The target was a BolA family transcriptional regulator from Gammaproteobacteria.

Target sequence: MSRIEKIRTALMQNFKPQKLEIFDESHLHTGHHGAKSGKGHYRVLISSELFRGVPQIKRHKMVFKALGDLLDTDIHAISIDASTPD

Starting nanobody, numbered sequentially along the chain: QVQLVESGGGLVQAGDSLTLSCAASGRTSSVQQYGWFRQHPGKEREFVASILVFIDSTYYADSVKGRFTISRDDVKNMVYLQMNSLKPEDTAVYYCAAHPKLSFSRDPKDYDYWGQGTQVTVSS

Structure prediction before any mutation:
């Protein structure tokens, strides 16, 4: 299972999002060194009804809790854009 | 703006312990992640440890897991790095850094605010 698929699975199971896009930006941040081998840089766009009425800090708490151990094992850096569906 | 001042560095023997402190001041309520980085001579800064303020979670470089502990005192706006079982390879300038965005990163390029650093020297 790829790192992106692990992230996708965790977010799909927890949020049933109407939109989920995961961008692997590792080549933009690490250069050729690969100092953190096997861990990636990701940008996530996630849209879910579960975020309606939820402040940004709480949305991020929910997402980071859902990612869980992936923050330690698979993720070097990650940023989240958590929105409600249109 | 956030200002960071490290202290507690020095010369110690291999196997010793040392605690680094980082005093944060200014608009500290906006800080969402604090980190410790270190720089060996002639090398780039490397990640040591971080703490995510909003979920109170800690993360470590593999080379320091089990030996180093990051912690934070919310009331005093202090960040600490407890370093146990020090090795000559831990010799470096240690930097405290702050990241004001709701994100997670081990990359020094993502941290906006930096202290001036404190030297730790571990002799064999």
């Amino acid at each position: 299972m790829s790192r992106i698929e692990k992230i996708r699975t965790a977010l799909m199971q927890n949020f049933k999002p109407q939109k989920l896009e995961i961008f692997d930006e590792s080549h933009l941040h690490t250069g050729h060194h690969g100092a953190k081998s096997g861990k990636g840089h990701y940008r996530v766009l996630i849209s879910s009804e579960l975020f309606r009425g939820v402040p940004q800090i709480k949305r991020h708490k929910m997402v980071f809790k859902a990612l869980g151990d992936l923050l330690d094992t698979d993720i070097h850096a990650i940023s989240i854009d958590a929105s409600t569906p249109d | 703006q956030v200002q960071l001042v490290e202290s507690g560095g020095g010369l110690v023997q291999a196997g010793d312990s040392l605690t680094l402190s980082c005093a944060a001041s200014g608009r500290t309520s906006s800080v969402q992640q604090y980190g410790w980085f270190r720089q060996h001579p002639g090398k780039e800064r490397e990640f040591v440890a971080s703490i995510l303020v909003f979920i109170d979670s800690t993360y470590y470089a593999d080379s320091v897991k089990g030996r180093f502990t990051i912690s934070r005192d919310d009331v005093k706006n202090m960040v600490y790095l407890q370093m146990n079982s020090l090795k000559p390879e831990d010799t470096a300038v240690y930097y405290c850094a702050a990241h004001p965005k709701l994100s997670f990163s081990r990359d020094p390029k993502d941290y906006d605010y930096w202290g001036q650093g404190t030297q730790v020297t571990v002799s064999s």

All structures and effects on binding below are computed predictions, presumably reasonable but not measured.

The first design introduced Tyr59Arg/Phe104Trp/Asp107Trp into the starting nanobody. In CDR2, Tyr59 had rested against target Leu71 and Asp72. In CDR3, Phe104 had sat among target Phe64, Leu71, Ile75, His76 and Ile78, while Asp107 had grazed target His29, His41 and His76. The design underperformed the start by a wide margin in silico. It could not be placed reliably on the target, so contacts offered no explanation, although tryptophan may have been too large for the Phe104 site.

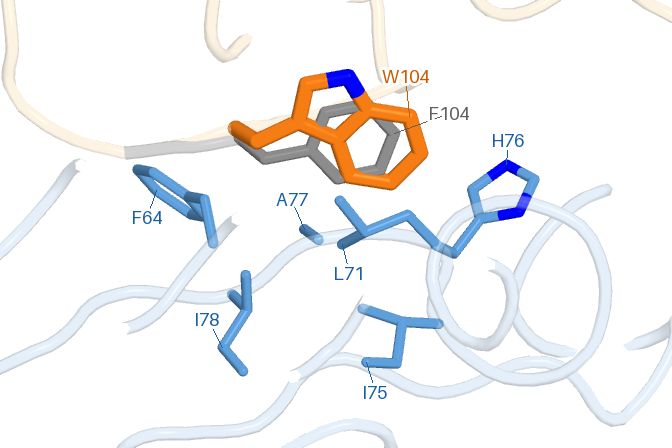
Phe104Trp is shown with target Phe64, Leu71, Ile75 and Ile78, with the old side chain in gray, the new one in orange and target residues in blue. Dashes in these pictures mark polar contacts in a single prediction; the text counts only contacts that most of the models share.

Leu102Gly/Phe104Tyr/Ser105Met, also made from the start, altered Phe104 and two CDR3 neighbors: Leu102, which had contacted target Ile57 and His60, and Ser105, which had met target Ala77. These substitutions were predicted to weaken binding greatly. Again no dependable binding mode emerged. Removing the leucine side chain and bringing a hydroxyl into a largely nonpolar site were both plausible costs.

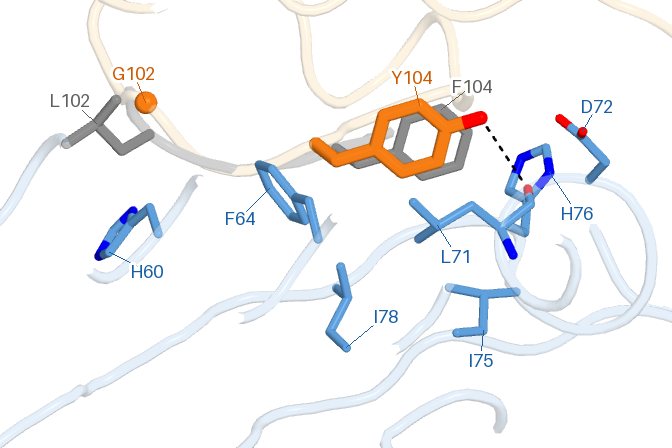
Phe104Tyr and Leu102Gly are shown with target His60, Phe64, Leu71 and Ile78.

His99Asp/Ser103Thr/Arg106Met changed CDR3 elsewhere. His99 had made no lasting contact, and Ser103 had touched target Ser79. Arg106 had formed a salt bridge with target Asp72 and hydrogen bonds to the backbone of target Leu71, Asp72 and Ile75. In silico, the design underperformed the start. Met106 kept the packing and main-chain hydrogen bond with target His76 but lost the arginine's other bonds. That loss or the new charge at position 99 could have been responsible.

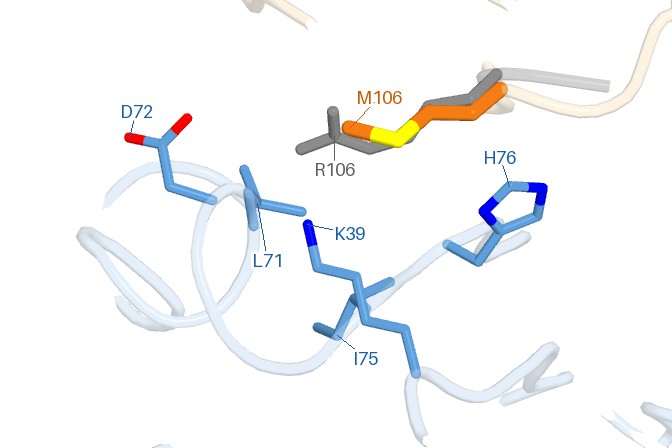
Arg106Met is shown with target Lys39, Leu71, Asp72, Ile75 and His76.

Gln32Lys/His99Leu/Ser103Thr combined the same threonine, facing target Ser79, with substitutions at CDR1 and CDR3 positions that had no stable target contact. The combination was predicted to strengthen binding and became the running best. Lys32 and Leu99 likewise made no stable contact, and Thr103 stayed on Ser79. Binder Leu102 gained target Gln56, while binder Ile55 lost target Lys65. An indirect effect on loop shape was possible, but no single substitution could be credited.

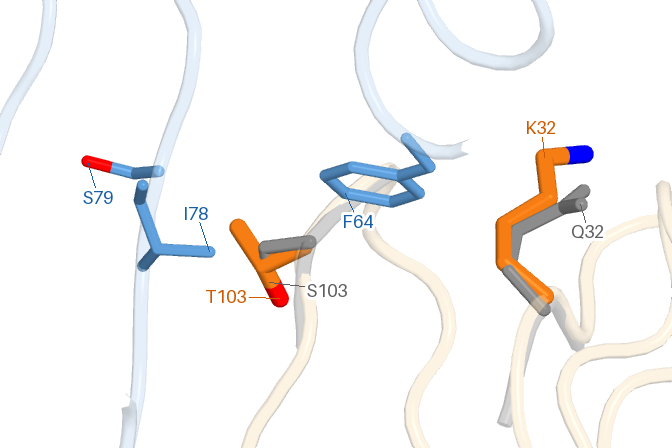
Ser103Thr and Gln32Lys are shown with target Phe64, Ile78 and Ser79.

On this background, Thr103Ile/Ser105Ala/Asp107Phe replaced the residues lying against target Ser79 and Ala77 and an aspartate that now hydrogen-bonded to target His41. Predicted binding weakened sharply. Ile103 still met Ser79, but Ala105 only brushed the target, and Phe107 lay against target His29, His41 and His76 without the hydrogen bond. These histidines may prefer a small polar partner to an aromatic ring.

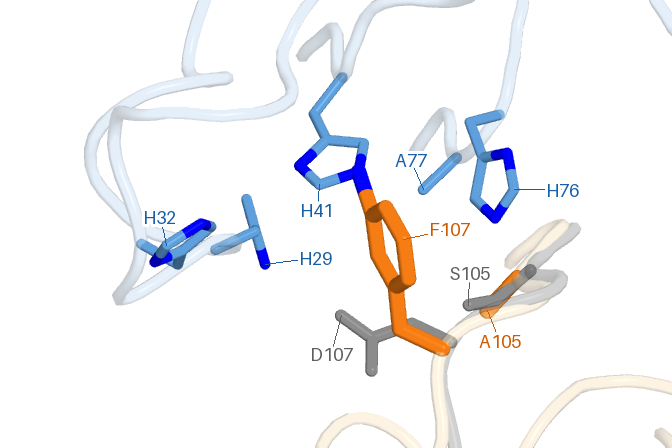
Asp107Phe and Ser105Ala are shown with target His29, His41, His76 and Ala77.

Phe54Leu/Ile55Trp/Thr103Ile paired that isoleucine with two CDR2 substitutions. Phe54 had covered His60, Lys61 and Phe64 on a target helix, and Ile55 had touched target Lys61. This design underperformed the running best in silico. Leu54 reached only target Ile57, while Trp55 and Ile103 kept their predecessors' partners. Loss of the aromatic ring from the helix face was a likely cost, and the bulkier tryptophan added no new partner.

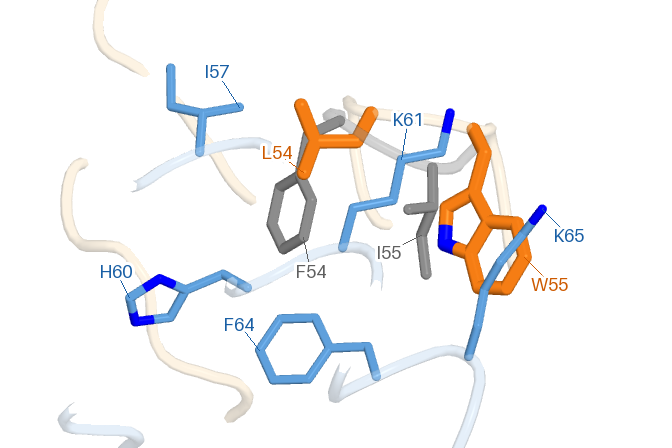
Phe54Leu and Ile55Trp are shown with target Ile57, His60, Lys61 and Phe64.

Ile55Leu/Pro100Thr/Asp112Ala changed the residue on target Lys61 and two CDR3 residues without persistent target contacts. It outperformed the running best in silico and was carried forward. Leu55 spanned target Lys61, Phe64 and Lys65, suggesting that leucine's shape suited the helix better. Binder Arg106 gained contact with target Lys39, and binder Asp107 lost its bond to target His41. Thr100 and Ala112 remained off the interface, though they may have acted through the loop.

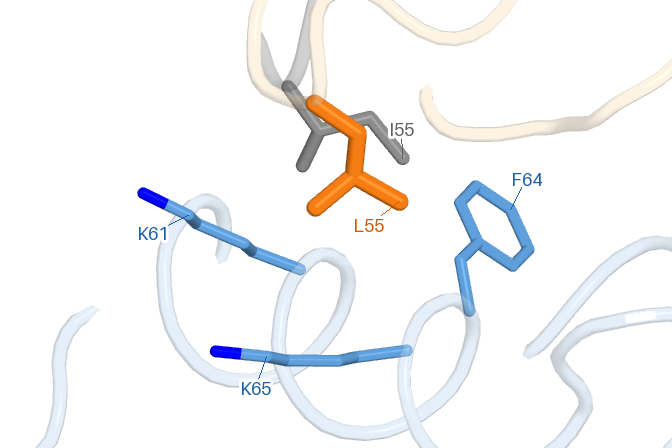
Ile55Leu is shown with target Lys61, Phe64 and Lys65.

Next came Phe54Tyr/Tyr59Lys/Leu102Thr. Phe54 had contacted target Lys61 and Phe64, and Tyr59 target Leu71 and Asp72. Leu102 had lain across target Gln56, Ile57 and His60, its backbone hydrogen-bonded to His60. The design was predicted to weaken binding substantially. Thr102 left the helix and only skimmed target Ile78 and Ser79, while Tyr54 moved to target Ile57. Lys59 formed a salt bridge with target Asp72 as the binder's framework Lys65 lost its own. The shift suggested that nonpolar side chains at positions 54 and 102 had helped seat the nanobody.

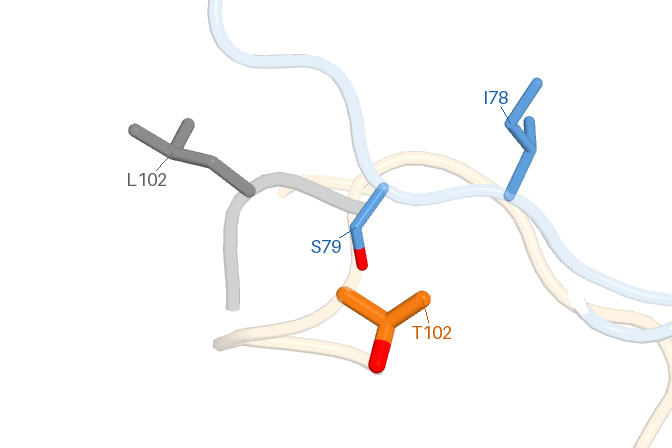
Leu102Thr is shown with target Ile78 and Ser79, with the old binder superimposed on the new pose.

Leu52Trp/Thr103Ala enlarged a CDR2 residue touching target Phe64 and shortened the one on target Ser79. It markedly underperformed the running best in silico. Both new residues kept those partners, but binder Leu55 lost target Phe64, Leu102 lost target Gln56 and Arg106 lost target Lys39. Tryptophan may have crowded its neighbors, although the smaller Ala103 could also have loosened the fit.

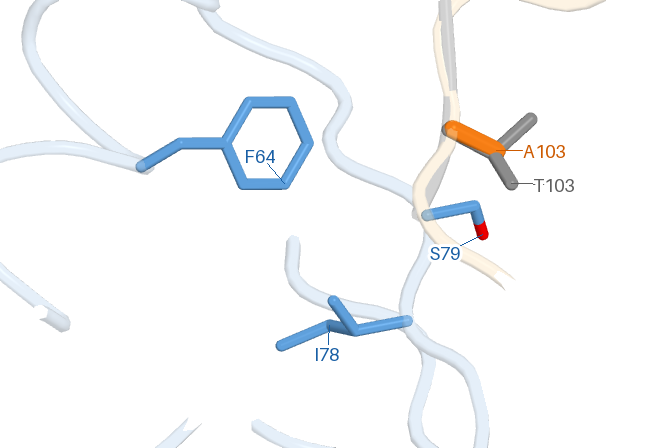
Thr103Ala is shown with target Phe64, Ile78 and Ser79.

Leu52Thr/Leu102Met/Asp107Glu altered the leucine on target Phe64, the leucine on target Gln56, Ile57 and His60, and the aspartate loosely facing the target histidines. The prediction was for weaker binding. Met102 preserved the leucine's contacts, and Glu107 hydrogen-bonded to target His41 and His76. However, Thr52 no longer held Phe64, and binder Phe104 lost target Ile75. The new polar bonds apparently did not offset the lost nonpolar packing.

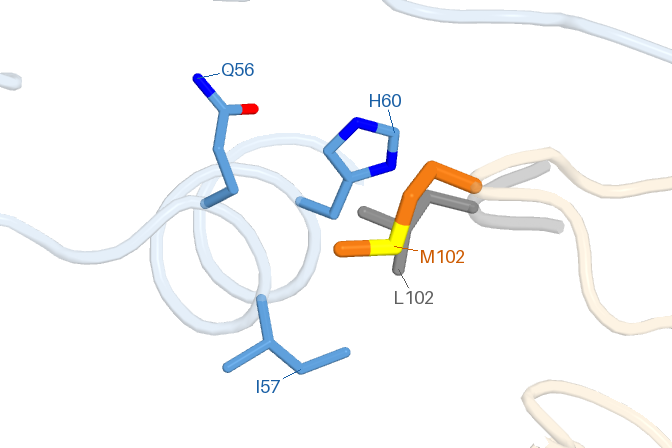
Leu102Met is shown with target Gln56, Ile57 and His60.

Tyr59Lys/Asp110His replaced the tyrosine on target Leu71 and Asp72 and a CDR3 aspartate in marginal contact with target Ala77. The pair underperformed the running best in silico. Lys59 again took over the salt bridge to Asp72 from binder Lys65, this time without reaching Leu71, and His110 made only glancing contacts. The lysine thus seemed to exchange one ion pair for another while giving up the ring's packing.

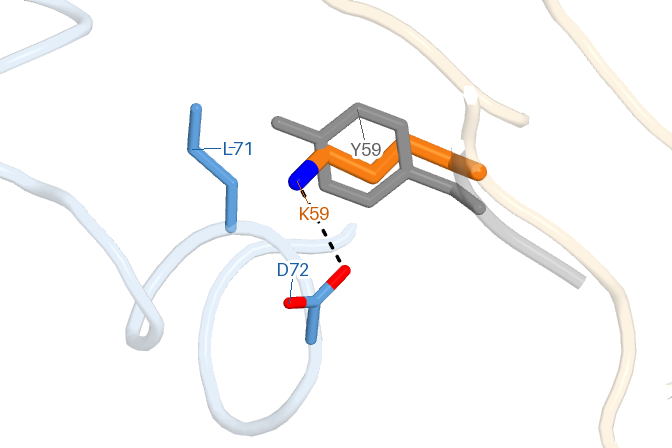
Tyr59Lys is shown with target Leu71 and Asp72.

In Thr103Ser/Arg106Met/Pro108Ala, the threonine had touched target Ser79 and the CDR3 proline had made no regular contact. The arginine had lain against target Lys39 and His76 and bonded to target Leu71, Asp72 and Ile75. Predicted binding was essentially unchanged, and the running best was retained. Ser103 stayed on Ser79, Ala108 stayed clear, and Met106 kept only the packing and main-chain bond with His76. Either the arginine's polar network mattered less than it appeared to, or another substitution compensated.

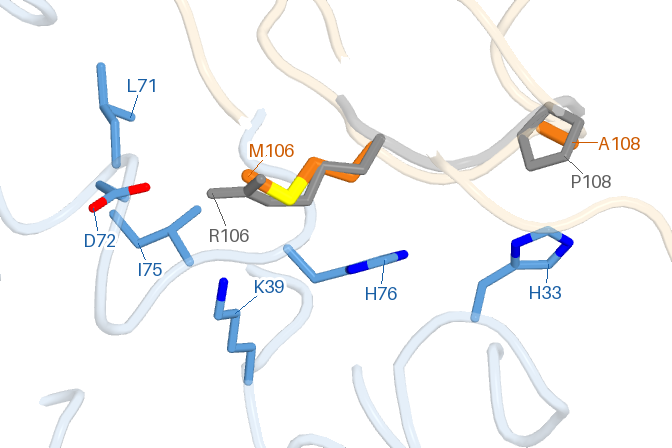
Arg106Met and Pro108Ala are shown with target Lys39, Leu71, Asp72, Ile75 and His76.

Thr103Ile/Pro108Ala removed the same noncontacting proline and placed isoleucine opposite target Ser79. This design outperformed the running best in silico and succeeded it. Ile103 kept Ser79, binder Asp107 gained hydrogen bonds to target His41 and His76, and binder Ser105 lost target Ala77. Ala108 made no contact but may have freed the neighboring aspartate to turn toward the histidines. Since Ile103 had also appeared in two underperforming designs, its own contribution remained uncertain.

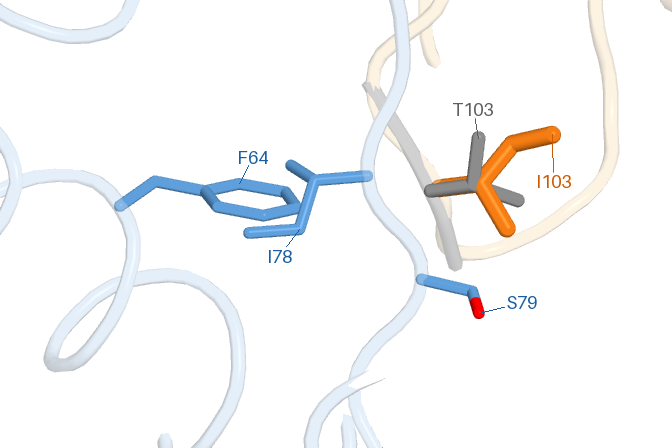
Thr103Ile is shown with target Phe64, Ile78 and Ser79.

Tyr59Ser/Ile103Ser/Asp107Ser put serine in place of the ring on target Leu71 and Asp72, the isoleucine on target Ser79 and the aspartate bridging target His41 and His76. A large loss of binding was predicted. Ser59 scarcely reached its partners, and Ser107 bonded only to His76. Ser103 kept Ser79 and added a backbone hydrogen bond to target His60. The small side chains probably left too much of the surface uncovered for that bond to compensate.

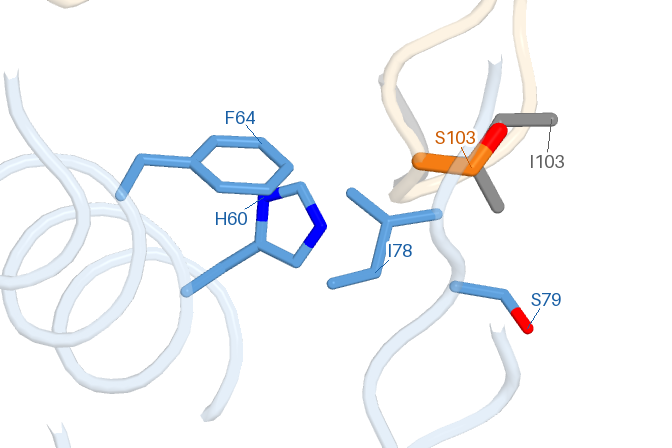
Ile103Ser is shown with target His60, Phe64, Ile78 and Ser79.

Ile103Pro/Phe104Tyr/Lys109Arg changed the residue on target Ser79, the ring enclosed by target Phe64, Leu71, Ile75 and Ile78, and a CDR3 lysine grazing target His29. In silico it underperformed the running best heavily. Tyr104 hydrogen-bonded to the Leu71 backbone but lost Ile75. Pro103 touched more of the target and Arg109 bonded to the His29 backbone, yet binder Leu102 lost its packing against target Ile57 and His60. Proline may have distorted the loop, or the hydroxyl may have displaced the ring.

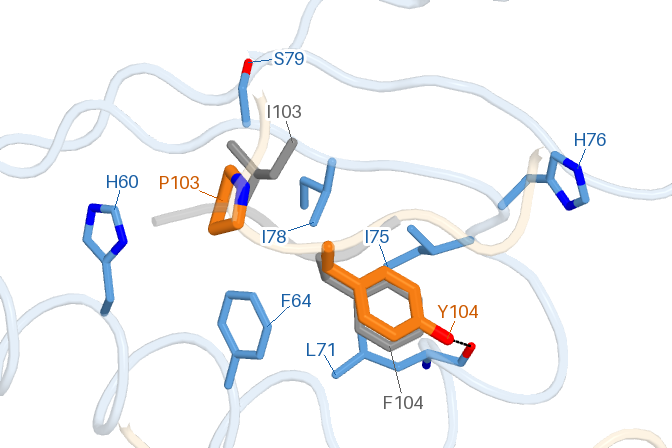
Phe104Tyr and Ile103Pro are shown with target His60, Phe64, Leu71, Ile75, Ile78 and Ser79.

Tyr59Ala/Ile103Leu/Arg106Ala replaced the isoleucine on target Ser79 along with the tyrosine and arginine that both engaged target Leu71 and Asp72. These substitutions were predicted to weaken binding. Ala59 retained only Asp72, Leu103 left Ser79 for faint contact with target Phe64 and Ile78, and Ala106 held only target His76. Binder Tyr60 and Lys65 formed new hydrogen bonds to Asp72, which apparently did not make up for the reduced packing.

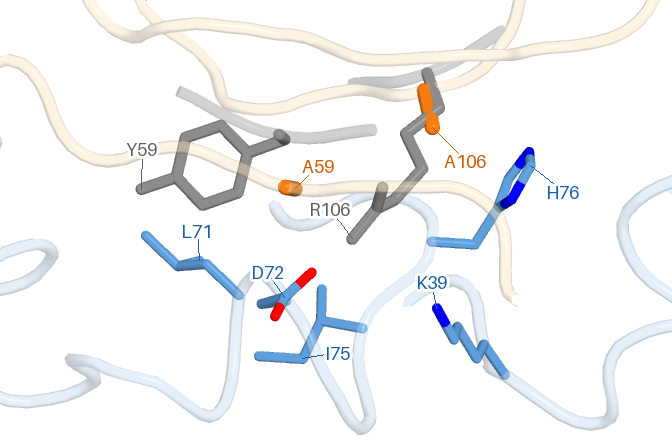
Arg106Ala and Tyr59Ala are shown with target Lys39, Leu71, Asp72 and His76.

Phe104Met/Arg106Leu/Asp107Tyr exchanged the ring in the target's nonpolar site, the arginine bonded to the adjacent target backbone and the aspartate on target His41 and His76. The design underperformed the running best severely in silico. Met104 kept its main-chain bond to target Ile78 but packed only against target Phe64. Leu106 held only His76, and Tyr107 covered the histidines without hydrogen bonding. An underfilled nonpolar site and lost polar bonds were both likely contributors.

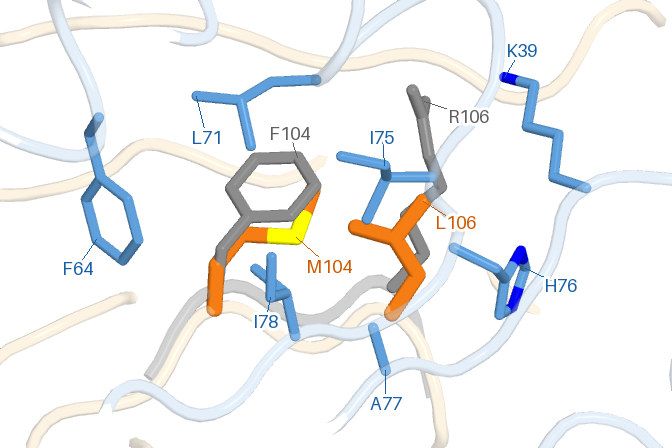
Phe104Met and Arg106Leu are shown with target Phe64, Leu71, Ile75, His76 and Ile78.

The best design overall was the one produced by Thr103Ile/Pro108Ala. It differed from the start by Gln32Lys/Ile55Leu/His99Leu/Pro100Thr/Ser103Ile/Pro108Ala/Asp112Ala, far outperformed it in silico and had a confidently predicted interface.

Final sequence: QVQLVESGGGLVQAGDSLTLSCAASGRTSSVKQYGWFRQHPGKEREFVASILVFLDSTYYADSVKGRFTISRDDVKNMVYLQMNSLKPEDTAVYYCAALTKLIFSRDAKDYAYWGQGTQVTVSS

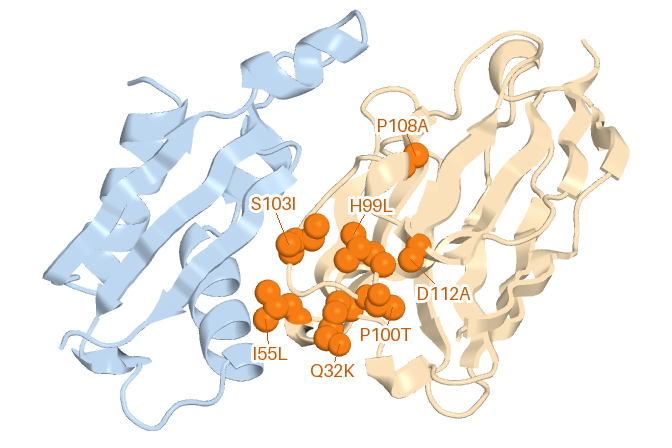
The final complex is shown with the target in pale blue, the binder in pale orange and side chains that differ from the start as orange spheres.

Taken together, the predictions favored a nonpolar core around target Phe64, although every preference was inferred from substitutions made in groups. Binder Phe104 filled the site lined by target Phe64, Leu71, Ile75 and Ile78 and paired its backbone with the strand at Ile78. The target helix from Ile57 to Lys65 was best covered by leucines at binder positions 52, 55 and 102 and phenylalanine at 54, while isoleucine at 103 suited target Ser79.

Around that core, the predictions favored binder Tyr59 on target Leu71 and Asp72, binder Lys65 paired with Asp72, and an aspartate at 107 bonding to target His41 and His76. Binder Arg106 was retained, but methionine was tolerated there in one combination. Each improvement also included substitutions at noncontacting loop positions, which suggested that loop shape mattered. The predictions disfavored designs that replaced Phe104, put aromatic rings at 107, changed the size of Leu52, removed the ring at 54 or 59, or shortened Leu102, even when new hydrogen bonds or salt bridges appeared.